Q: Which surface of the target, an acylphosphatase from the PVC group, does this minibinder cover?

A: Mainly a hydrophobic patch on two helices and an adjoining glycine-rich loop, with arginines around the rim. The structures here are predicted, and every change in binding is computed from them rather than measured.

Q: The target sequence is: MSAETTHLQARFHGRVQGVGFRFYTIQLARGYAVSGFVRNEADGTVWLEAEGEEAEVKRFLGALREGMSAFIRQCDETYGCREPQFSGFNLG

The 66-residue starting binder is: SEEEEEEIAEIRAEIEAMLEELEERAREDPDVAEGVRELRSLMRRSPEDLPELKSARAILRFALRQ

Modelled complex:
Amino acid sequence: MSAETTHLQARFHGRVQGVGFRFYTIQLARGYAVSGFVRNEADGTVWLEAEGEEAEVKRFLGALREGMSAFIRQCDETYGCREPQFSGFNLG
Amino acid sequence: SEEEEEEIAEIRAEIEAMLEELEERAREDPDVAEGVRELRSLMRRSPEDLPELKSARAILRFALRQ
Repeated sequence: MSAETTHLQARFHGRVQGVGFRFYTIQLARGYAVSGFVRNEADGTVWLEAEGEEAEVKRFLGALREGMSAFIRQCDETYGCREPQFSGFNLG
Repeated sequence: SEEEEEEIAEIRAEIEAMLEELEERAREDPDVAEGVRELRSLMRRSPEDLPELKSARAILRFALRQ
């Protein structure tokens, strides 16, 4: 896709709020060429959207899951392609 | 136990020192400020929960190495 990038949408279930998950995600993202955001959801989950080159986005998600593995019970992830929409990586 | 209470105190002191070290970054970076706030809240909410304290320590160590 000429003007498109990989777009990850992920929802994390478990003891994922109030434990530094979002902070870790933001710090981790600085080491990857990804843009997006992470936020707490009212249902107790953490929502993540990230875009970038496919391999980079997959490596980022893998590192995040590994670093927070003690707290994640389940991760629901969906990959797509679209034109880039994010600048930087922020709290959502 | 007495051994467990000492470990909790040591980890808590280490976390407090790292949070204080991050205060300069927090003044200039709202995302760091929010992270510091969340982890200070964890320290109040779960003052003696070893698994949570150990995780907070690991996250802070990672952040300070950035």

How do they meet?

A: On binder helix 2, E38 hydrogen-bonds to the backbone of target G18, and both E34 and E38 form salt bridges with target R22. On binder helix 3, I59, F62 and A63 cover the patch around target F23 and Y24, while E52 pairs with target R15. Each trial mutates the parent sequence, meaning the best binder so far.

Q: True or false: E38F+E52Q would cost the binder some of its binding.

A: True, much of the predicted binding is lost. F38 lies against the target's loop but gives up the backbone hydrogen bond and the bridge to target R22, while Q52 no longer pairs with target R15. Packing seems a poor substitute for these polar contacts.

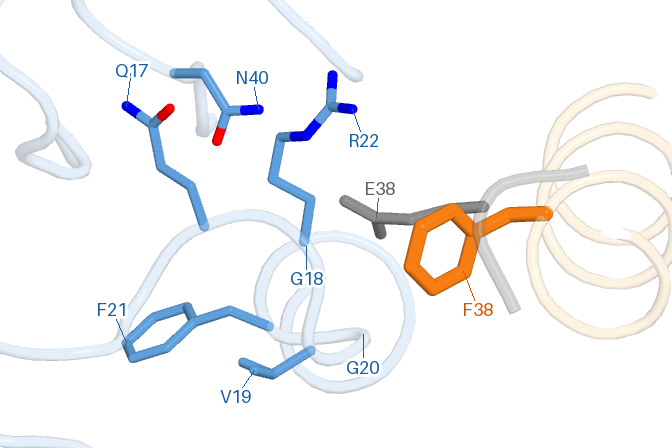
E38F near target G18, V19, G20 and R22, with the old side chain gray, the new one orange and target residues blue. Throughout, dashed lines are the polar contacts of just the one model drawn; the text follows the consensus of the predictions, so the two can differ.

Q: E34P+Q66N would impair recognition of the target. True?

A: True, recognition is predicted to suffer. P34 loses the glutamate's contacts with target R22 and L91, and proline may also strain helix 2. N66, like the glutamine before it, only grazes target Q27, so position 34 is the likelier cause.

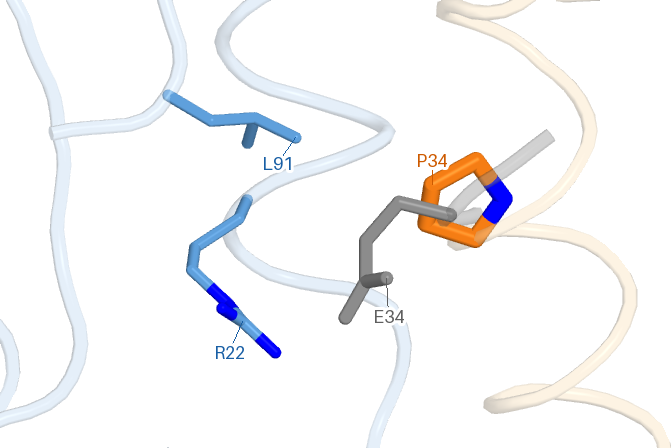
E34P beside target R22 and L91.

Q: Does L22K+Q66L give better affinity than the parent sequence has?

A: No, far poorer predicted affinity. L66 rests more fully on target Q27, and binder position 22 just brushes target F23 before and after, so the contacts don't explain the drop. Replacing a leucine with a charged residue might disturb the binder's own core.

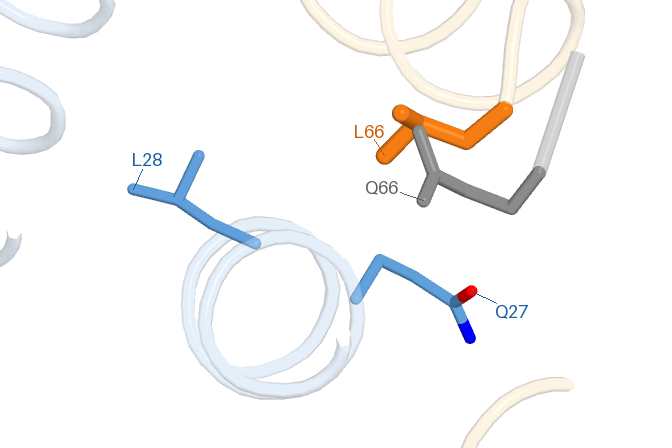
Q66L beside target Q27 and L28.

Q: Any binding penalty from E38K+L42I?

A: Yes, a large predicted penalty. This variant cannot be placed reliably on the target, so its contacts are unknown. In the parent, L42 leans on target V19 and E38 pairs with target R22, which a lysine would plausibly repel.

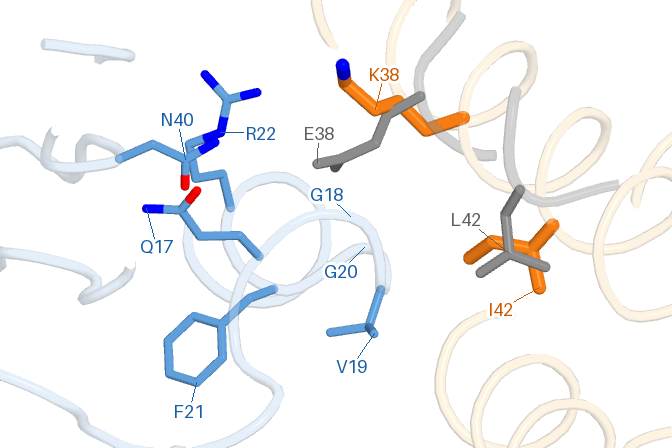
E38K+L42I with target G18, V19, G20 and R22.

Q: Does the S55A variant bind more tightly than the parent sequence?

A: Yes, it is predicted to bind more tightly, and S55A is carried forward. Both side chains sit on helix 3 against target F71. Alanine probably suits that aromatic neighbour better than a hydroxyl does, and it also favors a helix.

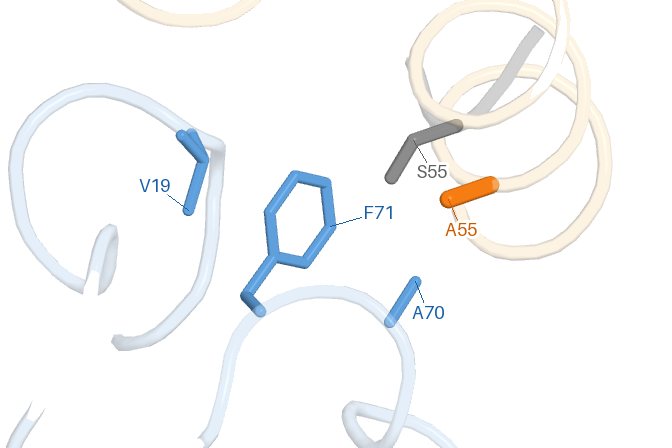
S55A near target V19, A70 and F71.

Q: After L42V+A58R, how well does the binder bind?

A: Better than before, by prediction, so both mutations join the parent sequence. The smaller V42 draws back from target V19 and F71, while R58 reaches the backbone of target G67 with a hydrogen bond that alanine cannot make. Binder D31 also gains a hydrogen bond to the backbone of target L91. Neither mutation can take the credit alone.

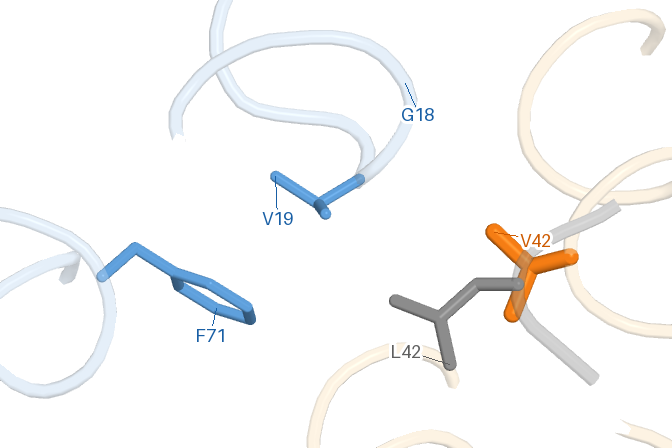
L42V near target G18, V19 and F71.

Q: True or false: D31I would cost some binding.

A: False; predicted binding is retained, though not improved, so D31 stays. On helix 2, I31 trades the hydrogen bond to target L91 for added packing on target F23. The two may roughly cancel.

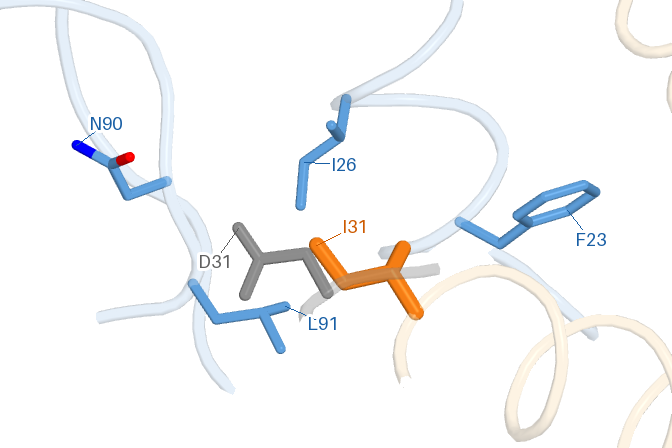
D31I among target F23, I26, N90 and L91.

Q: R58E would impair recognition. Is that so?

A: No, modelled recognition stays steady, and the parent is unchanged. E58 loses the hydrogen bond to target G67 and finds no lasting replacement. Since even a charge reversal is tolerated, that bond probably contributes little.

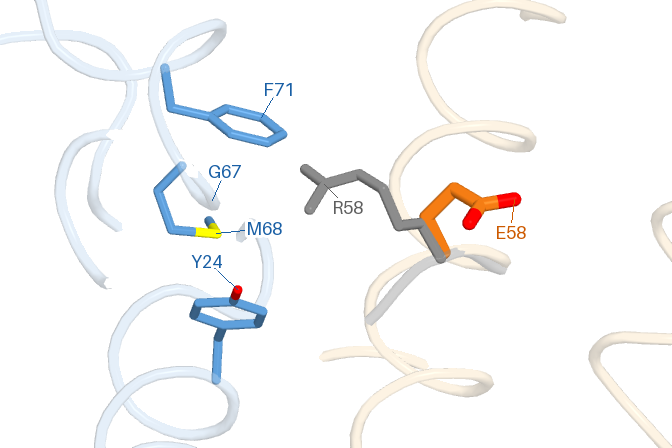
R58E near target Y24, G67, M68 and F71.

Q: Does I59F+Q66D improve on the parent's affinity?

A: No, computed affinity is far poorer. F59 touches target G20, F23, Y24 and M68 just as isoleucine does, and D66 leaves target Q27 for a salt bridge with target R30. However, binder L22 and V32 both come off target F23. The larger ring may wedge the interface apart, though its effect isn't isolated.

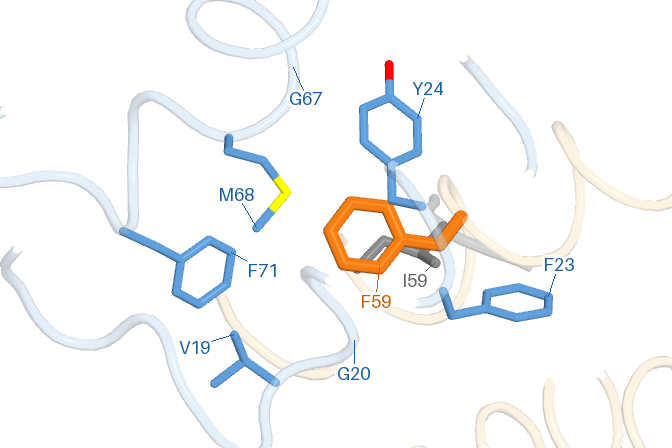
I59F among target G20, F23, Y24 and M68.

Q: Any penalty from G35F?

A: None predicted, and no bonus either, so G35 stays. This helix 2 glycine hardly reaches target F23, whereas phenylalanine lies against target G20 and F23. Losses elsewhere, including binder D31's hydrogen bond, may offset the added packing.

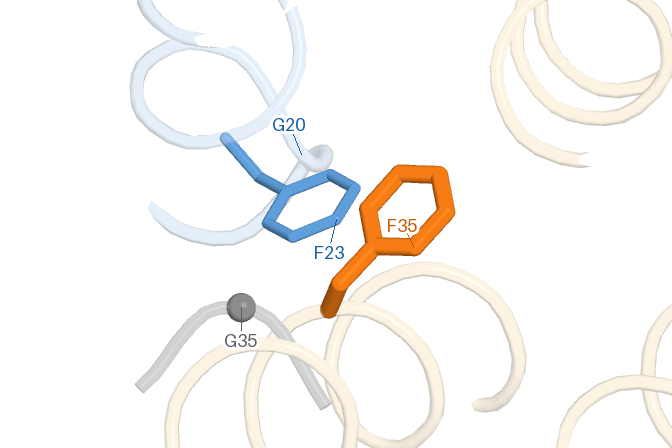
G35F beside target G20 and F23.

Q: Does the G35Y variant bind more tightly than the parent?

A: No, far less tightly in the prediction. Y35 presses on target F23 without phenylalanine's contact with target G20, and binder R45 ends up near the like-charged target R15. Since a ring alone is tolerated, the extra hydroxyl may be hard to accommodate and shift the binder.

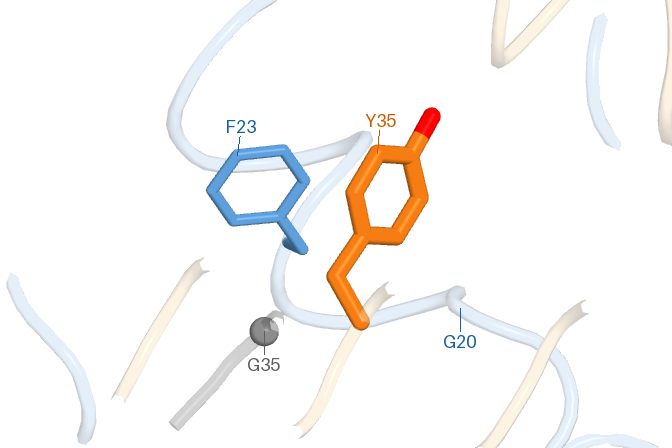
G35Y beside target G20 and F23.

Q: How well does the binder do after E38Q?

A: It is expected to bind far less well. Q38 keeps a hydrogen bond to the backbone of target G20, but loses the one to target G18 and the salt bridge with target R22. Glutamine is almost the same size as glutamate, so this single mutation points to the negative charge as what matters.

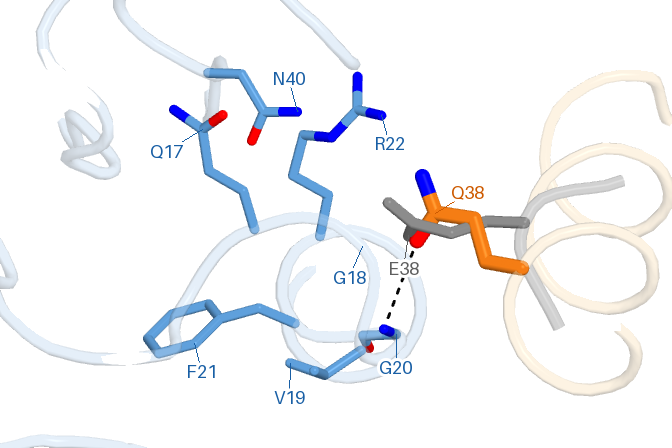
E38Q near target G18, G20 and R22.

Q: True or false: E48Q+E52A would weaken binding.

A: False; computed binding is about the same, and the parent stands. Binder loop position 48 has no lasting target contact either way. A52 gives up the bridge to target R15, but binder D49 takes it over, which may cushion the loss.

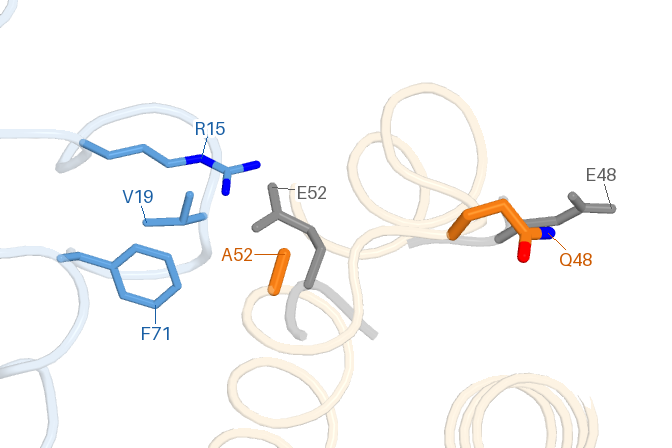
E48Q+E52A with target R15, V19 and F71.

Q: R58M would impair recognition of the target. True?

A: Not true; predicted recognition holds level, and R58 is kept. Methionine exchanges the hydrogen bond to target G67 for contact with the ring of target Y24. Position 58 appears to accept quite different chemistries.

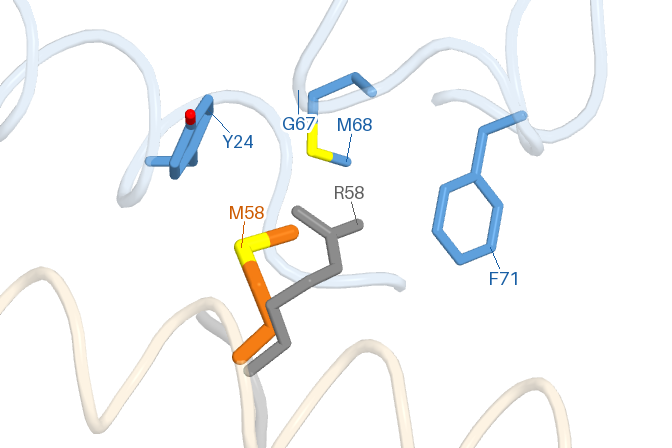
R58M near target Y24, G67, M68 and F71.

Q: Does Q66Y give better affinity than the parent has?

A: No, poorer predicted affinity. The binder's terminal residue moves from target Q27 to target R30. A ring against that arginine apparently does not make up for the glutamine's fit.

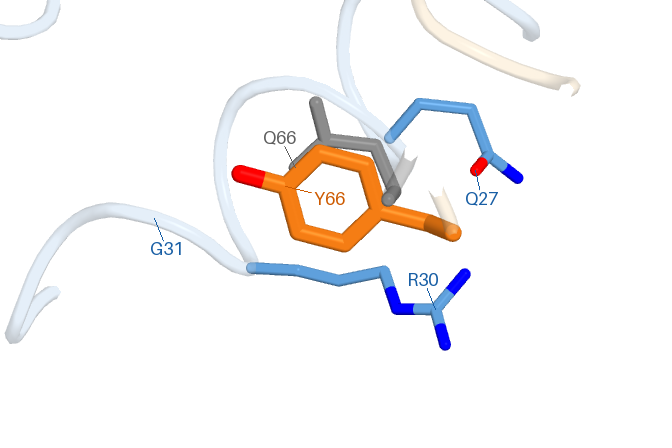
Q66Y near target Q27, R30 and G31.

Q: Is there a binding penalty from E34A+E52W?

A: Yes, a heavy one is predicted. W52 gains packing on target V19 and F71 and a backbone hydrogen bond, and binder D49 again picks up target R15. A34, though, loses the bridge to target R22 and most contact with target L91. That loss, the tryptophan's bulk or both could be responsible.

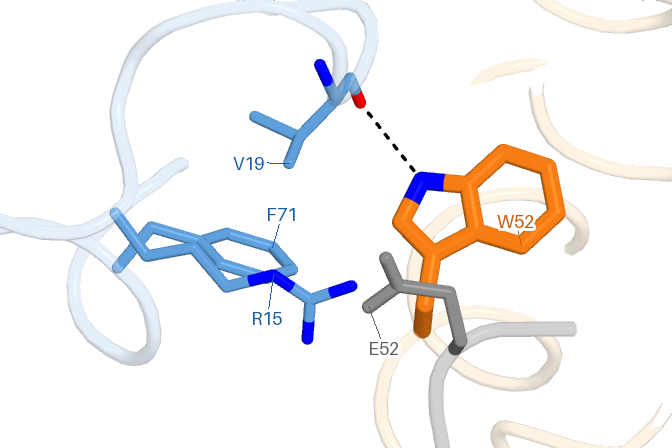
E52W near target R15, V19 and F71.

Q: Does the S46Y variant hold the target more tightly than the parent does?

A: Yes, more tightly as modelled, and S46Y enters the parent sequence. The serine, in a binder loop, has no stable target contact, and tyrosine only skims target R15. Binder V42 now settles on target V19, so the benefit may be indirect; these small changes don't fully explain it.

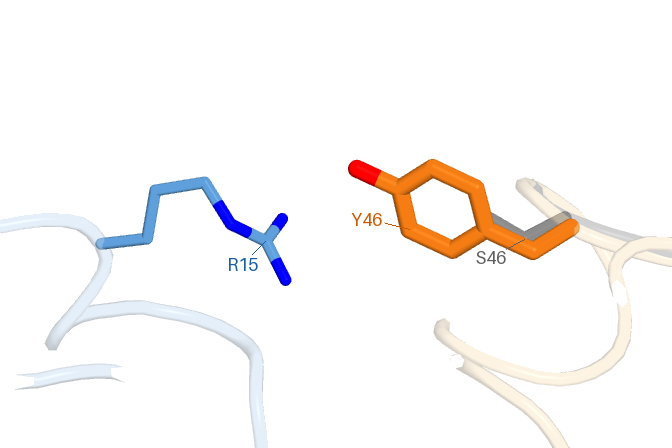
S46Y beside target R15.

Q: After Y46R+A63S, how well does it bind?

A: Far less well, according to the prediction. R46 loses the light touch on target R15, whose charge it shares. On helix 3, S63 stays against target F23 but leaves target Q27. Removing the helpful tyrosine probably costs something, and a hydroxyl on the hydrophobic patch may add to that.

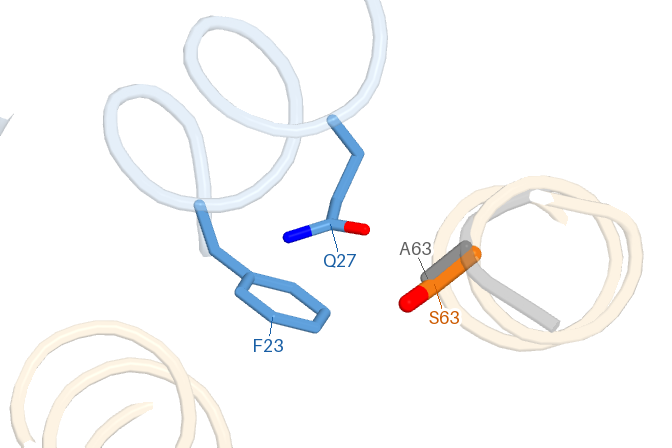
A63S beside target F23 and Q27.

Q: True or false: E38Q+E52R would cost the binder some binding.

A: True, predicted binding falls. Neither Q38 nor binder E34 now bridges to target R22. R52 gains contacts with target A70 and F71, but puts a positive charge by target R15 where there was a salt bridge. The result fits the earlier loss from E38Q alone.

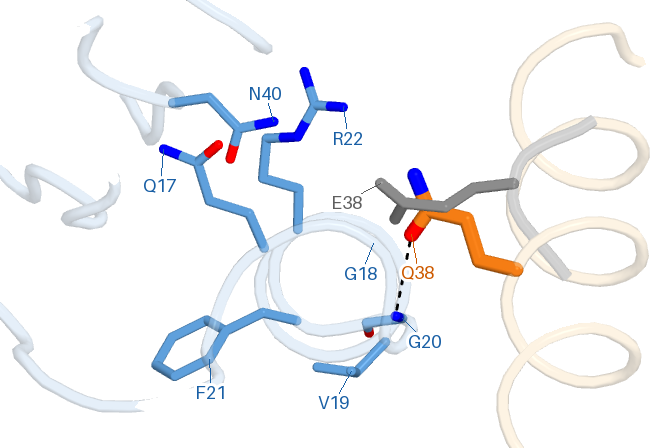
E38Q with target G18, V19, G20 and R22.

Q: Which design comes out best overall?

A: The one carrying L42V+S46Y+S55A+A58R, which is predicted to bind far better than the start, with a confidently modelled interface. Its sequence is: SEEEEEEIAEIRAEIEAMLEELEERAREDPDVAEGVRELRSVMRRYPEDLPELKAARRILRFALRQ

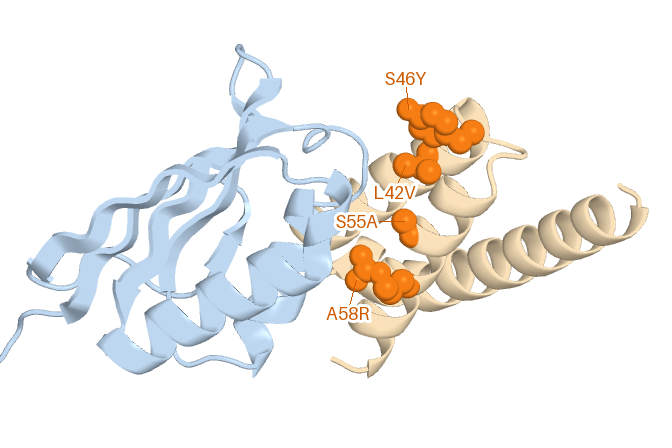
The whole final complex, with the target pale blue, the binder pale orange and side chains that differ from the start as orange spheres.

Q: What does this target want from a binder?

A: The predictions most clearly favor glutamate at binder position 38, where it meets both the target's loop backbone and target R22. They also support E34 beside it, though only through paired mutations. Binder V32, L39, I59, F62 and A63 supply the hydrophobic cover around target F23 and Y24. Alanine is preferred to serine at binder position 55 and tyrosine to serine at 46, while V42 is favored together with R58.

Binder position 58 is permissive, 31 accepts isoleucine, and E52 seems dispensable when another acid can reach target R15. The predictions argue against neutralizing or reversing the charge at 38, and against tyrosine at 35 or 66. Less certainly, because each comes with a second mutation, they disfavor lysine at 22, phenylalanine at 59 and serine at 63.